Biochemist: The target is a peptidase S8/S53 domain-containing protein from Alphaproteobacteria, possibly just one domain of it: MVVTSADAFGRLARGSNWGAKSVDIMLPAENVPVVDFRGAKGKASGSSFAVPRLAALATRILTKQPTLTTAQLKARIFERATQSPYEKNVVTVGWIPDPMRD

The starting design is an 83-residue minibinder: GPFAMLVKFPDGRPIIAITDDNGDLDLHVIYDPDVTDDEAIEIMRRKARERGYDVEAEFNPSPLLPPFLKGVRVRFFRLTPLN

Backbone model:
């Protein structure tokens, strides 16, 4: 599975990878609330923040349905996706606006 | 159930992610490139306790995940409520 970054509204994040056939899905990864090691709150952007969100979603699905195949897991993740109102033909499936919601 | 992740990219910068029963994700960015996995896990343990959890044993949620997350190493840790 190939993931790229969206903003909070479903726009492809500036400078992020894209491809209608080569990139599957966007996840929100701009202005993500973060905390540094000293406890200071802030915001950060980058495709680095899409990965832990994808991993958390996949893990929750597998916890409920541990016998899924790889293809079935991808299908369950894609069921969470919707079309972006702003981006056409930049990824295969769409984006998940709230990947942390079960 | 709640769990935590240590995410390590090829450039070495670790991210700690902590989820709770409500599905929230706290992201902790560690800027020191020399932080070891053990040091990052100790930071994770401290941050999880701030959220009311203790870090339990590492687990592997599925053999499907490493290929699925291409190029990124993710280690998963169960969380248990402190009380």
């Amino acid at each position: 599975m190939v993931v790229t970054s969206a903003d909070a509204f479903g726009r492809l994040a500036r400078g992020s990878n894209w491809g209608a056939k080569s990139v599957d899905i966007m996840l929100p990864a701009e202005n993500v609330p973060v905390v540094d090691f000293r406890g200071a709150k802030g915001k950060a952007s980058g495709s680095s923040f899409a990965v832990p969100r994808l991993a958390a979603l996949a893990t929750r699905i597998l916890t409920k349905q541990p016998t899924l195949t790889t293809a079935q897991l991808k299908a369950r993740i894609f069921e969470r996706a919707t079309q972006s109102p702003y981006e056409k033909n930049v990824v295969t499936v769409g984006w998940i606006p709230d990947p942390m919601r079960d | 159930g709640p769990f935590a992740m240590l995410v390590k990219f090829p450039d070495g910068r670790p991210i700690i992610a902590i989820t709770d029963d409500n599905g929230d994700l706290d992201l902790h960015v560690i800027y020191d490139p020399d932080v070891t996995d053990d040091e990052a896990i100790e930071i994770m343990r401290r941050k999880a306790r701030e959220r009311g959890y203790d870090v339990e044993a590492e687990f592997n949620p599925s053999p499907l995940l490493p290929p699925f997350l291409k190029g990124v190493r993710v280690r998963f840790f169960r969380l248990t409520p402190l009380n």

How does it sit?

Structural biologist: All structures and binding effects here are model predictions, so experiments might disagree. The binder's Phe3, Met5, Phe9, Ile15 and Leu25 cover a helical target surface from Ser48 to Thr59. Its third strand, including Leu27 and Val29, lies along target Val32 to Val35. A binder loop places Phe68 among target Met1, Leu54, Leu73, Lys74 and Ile77. This design is our initial reference.

Biochemist: The first step is R13H+F76L. What do those binder residues touch?

Structural biologist: Arg13 has no lasting target contact, and Phe76 grazes target Thr59. The pair ranks about level, so the reference stays. Leu76 settles against Thr59 and hydrogen bonds form to target Arg60, apparently without net benefit.

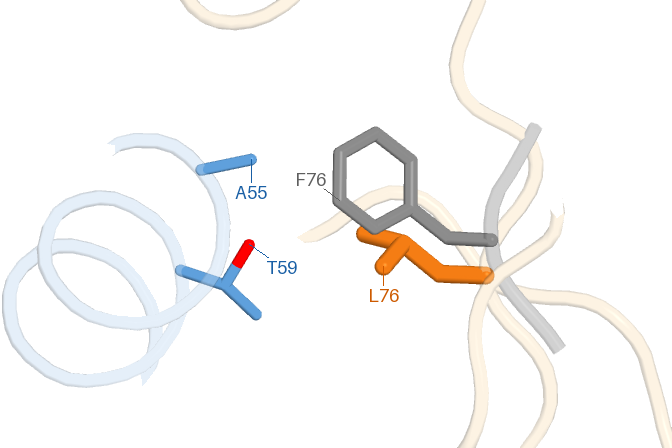
F76L near target Ala55 and Thr59, with the old side chain gray, the new one orange and target residues blue. These views use one predicted model apiece and draw its polar contacts as dashes; the description keeps to bonds found in a majority of the models.

Biochemist: What about V7E+V29Y?

Structural biologist: Val7 brushes target Val51 and Pro52, while Val29 rests on target Val34 and Phe49. This is predicted to weaken binding. Glu7 meets Pro52, and Tyr29 trades its old partners for target Val35. The ring may be too bulky, or the carboxylate may suit its nonpolar surroundings poorly.

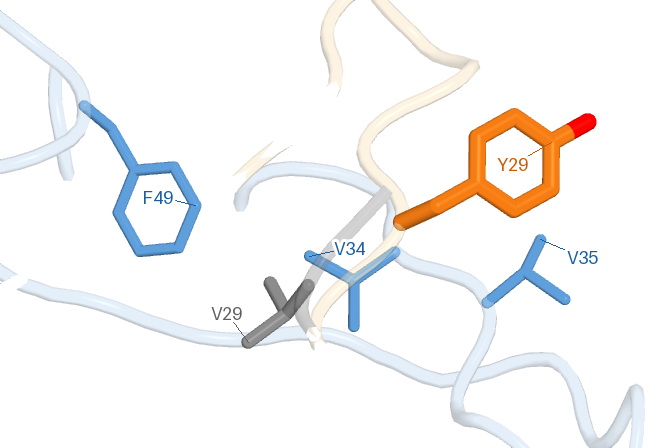
V29Y with target Val34, Val35 and Phe49.

Biochemist: And I15T+F68Q?

Structural biologist: Ile15 lies against target Ser48 and Phe49, and Phe68 occupies its largely hydrophobic pocket. The variant ranks worse. Thr15 loses its contacts, and Gln68 reaches only target Met1 and Val2. Both polar replacements probably sacrifice nonpolar burial.

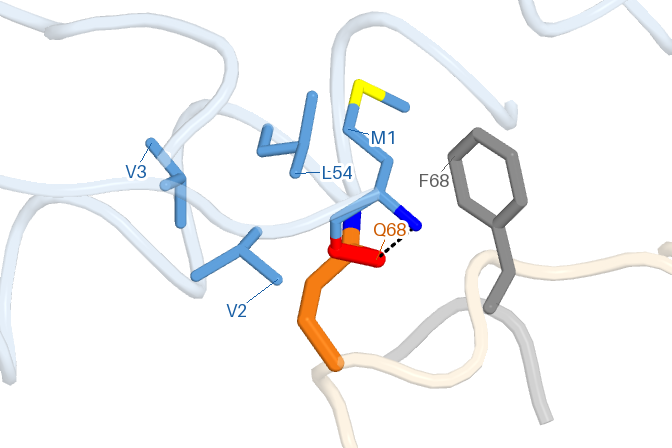
F68Q with target Met1, Val2, Val3 and Leu54, the old binder overlaid on the new pose.

Biochemist: How does M5A+K70L fare?

Structural biologist: Met5 spans target Pro52, Ala55 and Ala56, whereas Lys70 has no regular partner. The change is computed to be unfavorable. Neither new residue holds a contact, and alanine is probably too short to cover those small target side chains.

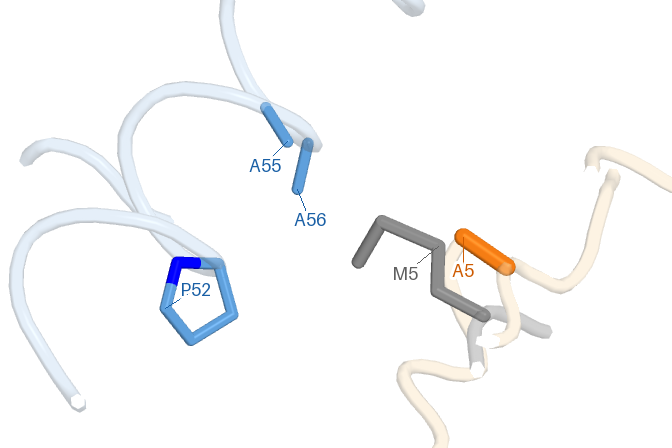
M5A with target Pro52, Ala55 and Ala56.

Biochemist: Next is L65I+F68L.

Structural biologist: Leu65 touches target Leu62, near the Phe68 pocket. Predicted binding is essentially unchanged, and the reference stands. Ile65 adds target Ala58 and Thr59, while Leu68 keeps Met1, Leu73 and Lys74 but loses Leu54 and Ile77. Gains and losses may cancel.

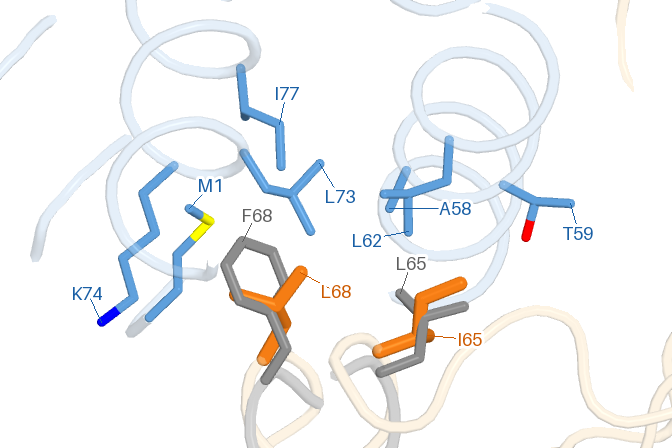
F68L and L65I with target Met1, Ala58, Thr59, Leu62, Leu73, Lys74 and Ile77.

Biochemist: What happens with R13L+L64F?

Structural biologist: Arg13 is unengaged, and Leu64 leans on target Thr69. The ranking hardly moves, so neither mutation is kept. Phe64 extends to target Thr70 and Leu73, but binder Leu65 and Phe68 give up contacts, perhaps offsetting that.

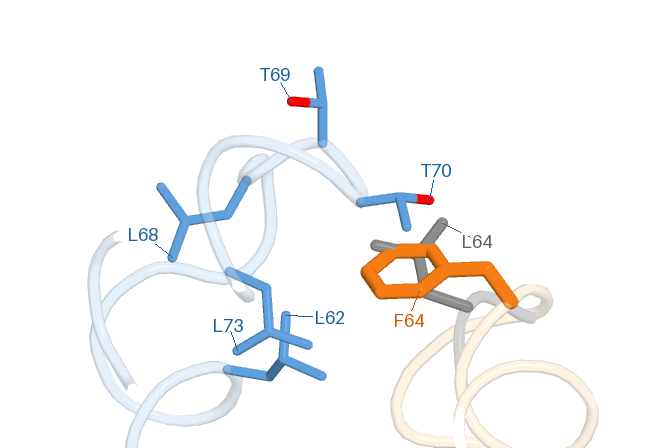
L64F with target Leu62, Leu68, Thr69, Thr70 and Leu73.

Biochemist: And L27S+F68Q?

Structural biologist: Leu27 bridges target Val32 and Pro52, and Phe68 fills its pocket. This ranks far worse. No reliable binding arrangement emerges, so there are no contacts to interpret. Making both hydrophobic anchors polar is a plausible cause.

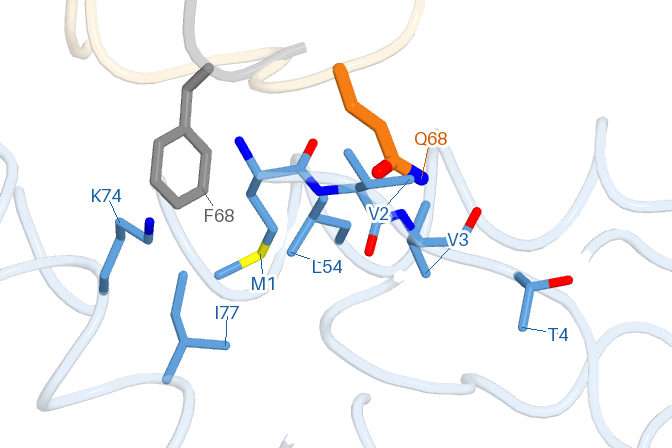
F68Q with target Met1, Leu54, Lys74 and Ile77, the variant overlaid on the earlier design's pose.

Biochemist: What does H28W+K47E do?

Structural biologist: His28 contacts target Val35, while Lys47, on a binder helix, skims target Asp36 and Gly39. The result is computed to be roughly neutral, leaving the reference in place. Trp28 moves to target Val34, and Glu47 only brushes Val35, apparently exchanging one modest contact for another.

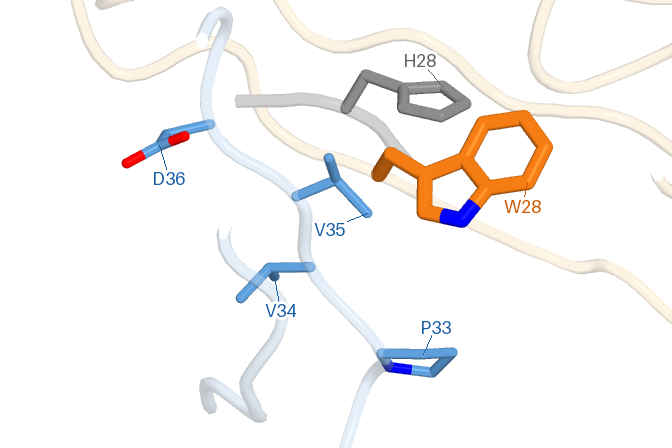
H28W with target Pro33, Val34, Val35 and Asp36.

Biochemist: How about I15V+F68H?

Structural biologist: Ile15 covers target Ser48 and Phe49, and Phe68 reaches in to target Leu54 and Ile77. Binding is predicted to weaken. The binder shifts, Val15 loses its hold, His68 scarcely meets target Met1, and binder Leu64, Leu65 and Leu69 shed contacts. A shorter chain and a polar ring may both undermine the fit.

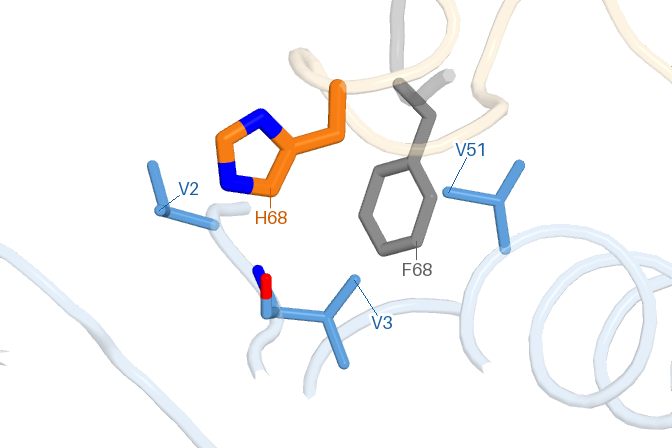
F68H with target Val2, Val3 and Val51, the old binder overlaid on the new pose.

Biochemist: Then D20E+F68M?

Structural biologist: Asp20 lightly touches target Arg60, and Phe68 is still in its pocket. The pair is computed to be strongly unfavorable. The binder's placement becomes uncertain, so contacts cannot explain it. Methionine is nonpolar, which suggests shape may matter too, unless Glu20 is responsible.

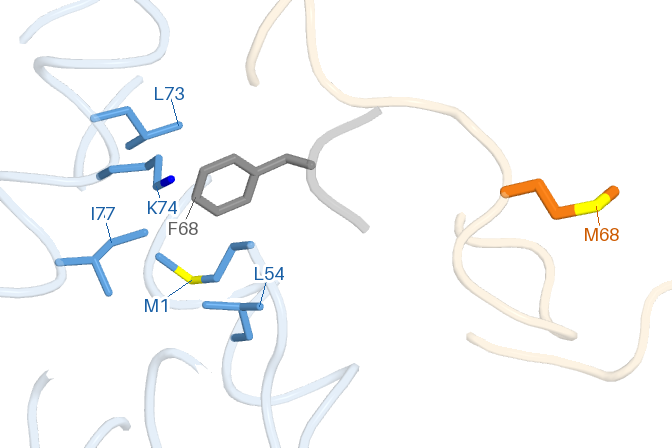
F68M with target Met1, Leu54, Leu73, Lys74 and Ile77, the variant overlaid on the earlier design's pose.

Biochemist: What about K47R+F68L?

Structural biologist: Lys47 has only glancing contact with target Asp36 and Gly39, while Phe68 is well enclosed. This ranks better and becomes the reference. Arg47 hydrogen-bonds to the backbone of target Asp36 and Phe37 and rests against Phe37, with which binder Val29 gains a backbone hydrogen bond. Leu68 retains target Met1 and Lys74. Arginine's guanidinium can serve neighboring carbonyls at once, a plausible benefit, though neither mutation is tested alone.

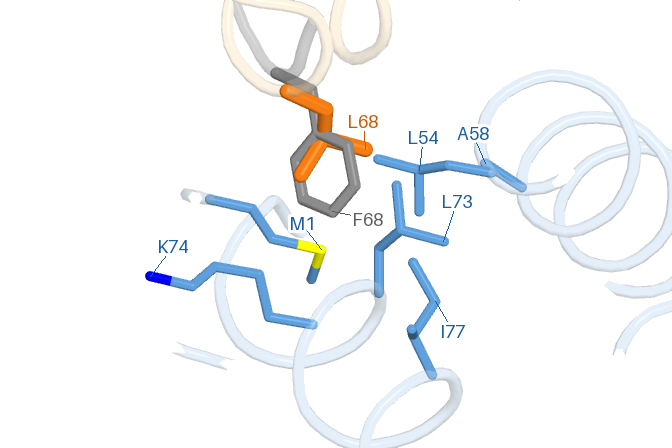
F68L with target Met1, Leu54, Ala58, Leu73, Lys74 and Ile77.

Biochemist: From there, D26E+L64A?

Structural biologist: Asp26 grazes target Val35, and in this reference Leu64 touches target Thr69, Thr70 and Leu73. The step is predicted to strengthen binding, so both mutations carry forward. The longer Glu26 lies against Val35. Ala64 gives up Leu73 but makes a backbone hydrogen bond to Thr70, which binder Pro67 now also touches. The loop may be seating closer, although either mutation could account for the gain.

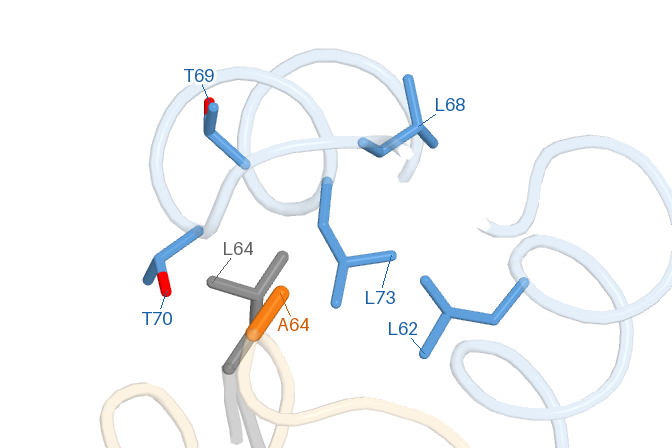
L64A with target Leu62, Leu68, Thr69, Thr70 and Leu73.

Biochemist: How does F9L+V29T compare?

Structural biologist: Phe9 covers target Ser48 and Val51. Val29 contacts target Val34, Asp36 and Phe49, and its backbone pairs with Val35 and Phe37. The variant ranks worse. Leu9 loses Val51, while Thr29 keeps the pairing and adds a hydrogen bond to Val35's backbone. That bond may not repay the lost nonpolar contact.

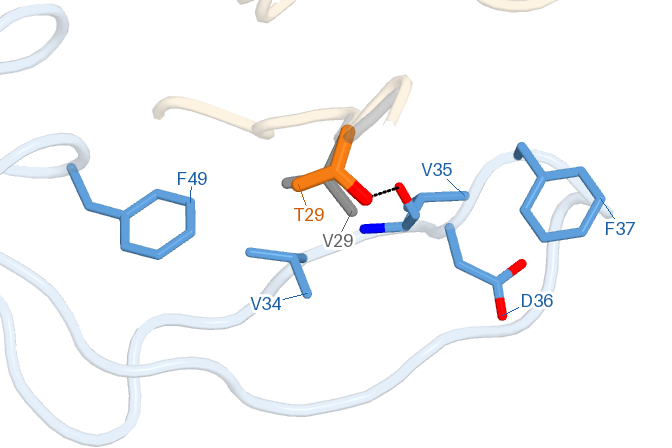
V29T with target Val34, Val35, Asp36, Phe37 and Phe49.

Biochemist: And R47P+S62E?

Structural biologist: Arg47 bonds to the target backbone at Asp36 and Phe37, and Ser62 sits against target Leu62. These mutations are computed to be unfavorable. Pro47 no longer engages the target, and Glu62 just skims target Leu62 and Pro66. Proline cannot donate those hydrogen bonds and may also distort the binder's helix.

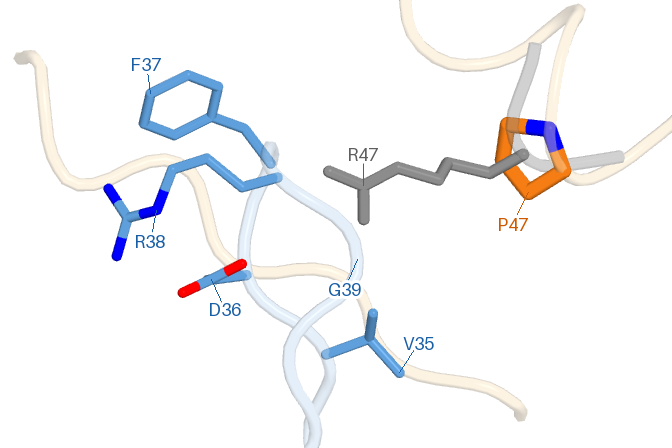
R47P with target Val35, Asp36, Phe37, Arg38 and Gly39.

Biochemist: What comes of M5Y+A64V?

Structural biologist: Met5 lies over target Pro52, Ala55 and Ala56, and Ala64 adjoins target Thr69 and Thr70. Weaker binding is predicted. Tyr5 hydrogen-bonds to Pro52's backbone but loses Ala56, while Val64 adds target Leu62. Binder Phe3, Pro61 and Pro67 lose contacts, so the extra bulk may displace its neighbors.

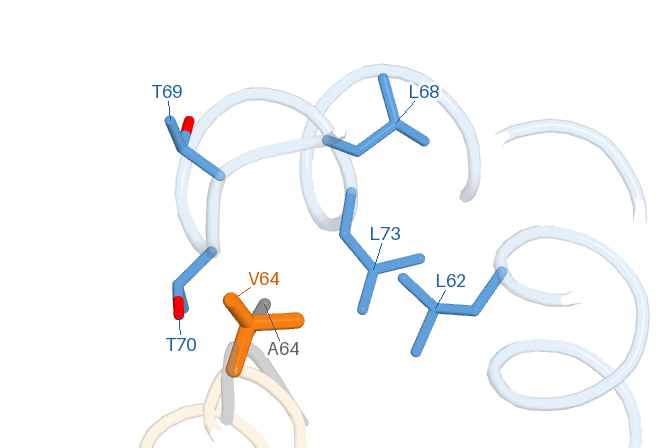
A64V with target Leu62, Leu68, Thr69, Thr70 and Leu73.

Biochemist: And L27V+K70D?

Structural biologist: Leu27 touches target Phe49 and Pro52 and pairs with Val35's backbone, while Lys70 brushes target Met1. It ranks worse. Val27 keeps the pairing but swaps Pro52 for target Val34, Asp70 is unengaged, and binder Leu68 slips off target Met1 and Leu73. Shorter reach at 27 or a rearranged loop could be responsible.

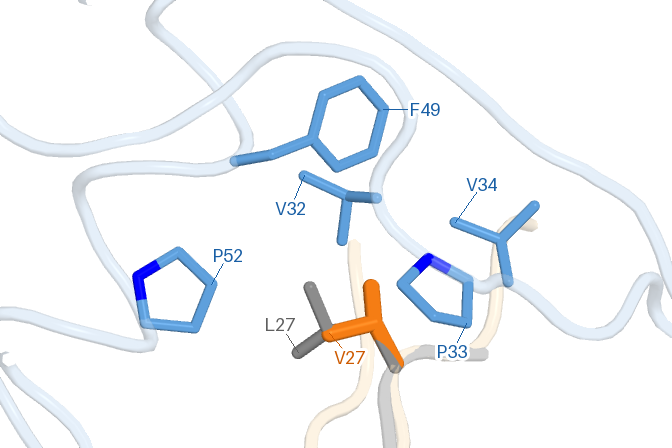
L27V with target Val32, Pro33, Val34, Phe49 and Pro52.

Biochemist: Which design is best overall?

Structural biologist: The one carrying D26E+K47R+L64A+F68L ranks far better than the start, with a confidently predicted interface. Its sequence is: GPFAMLVKFPDGRPIIAITDDNGDLELHVIYDPDVTDDEAIEIMRRRARERGYDVEAEFNPSPALPPLLKGVRVRFFRLTPLN

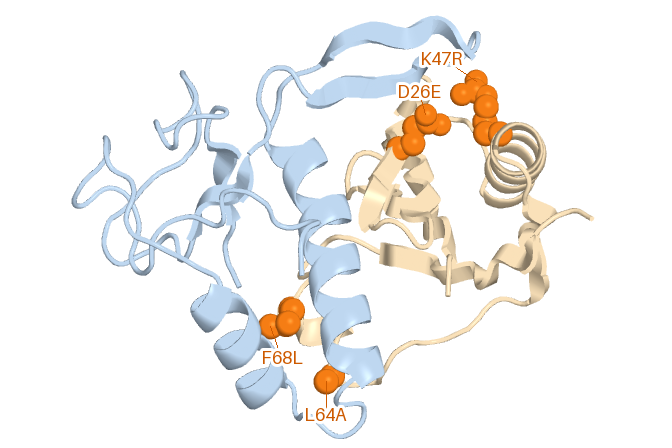
The final complex, with the target pale blue, the binder pale orange and side chains that differ from the start as orange spheres.

Biochemist: So what does this target want from a binder?

Structural biologist: The predictions favor broad nonpolar coverage from target Phe49 to Ala56, supplied by binder Phe3, Met5, Phe9, Ile15, Leu25 and Leu27. They also favor backbone pairing with target Val35 and Phe37 through binder Leu27 and Val29, with Glu26 alongside and Arg47 donating hydrogen bonds to the target backbone. In the binder loop, they favor alanine at 64, beside target Thr70, and leucine or phenylalanine at 68, near target Met1 and Lys74.

Because mutations come in pairs, each warning is tentative. The predictions argue against shortening the binder's nonpolar anchors or making them polar, and against tyrosine at 5 or 29, proline at 47, and glutamine, histidine or methionine at 68. An added hydrogen bond does not ensure a better ranking when the surrounding packing suffers.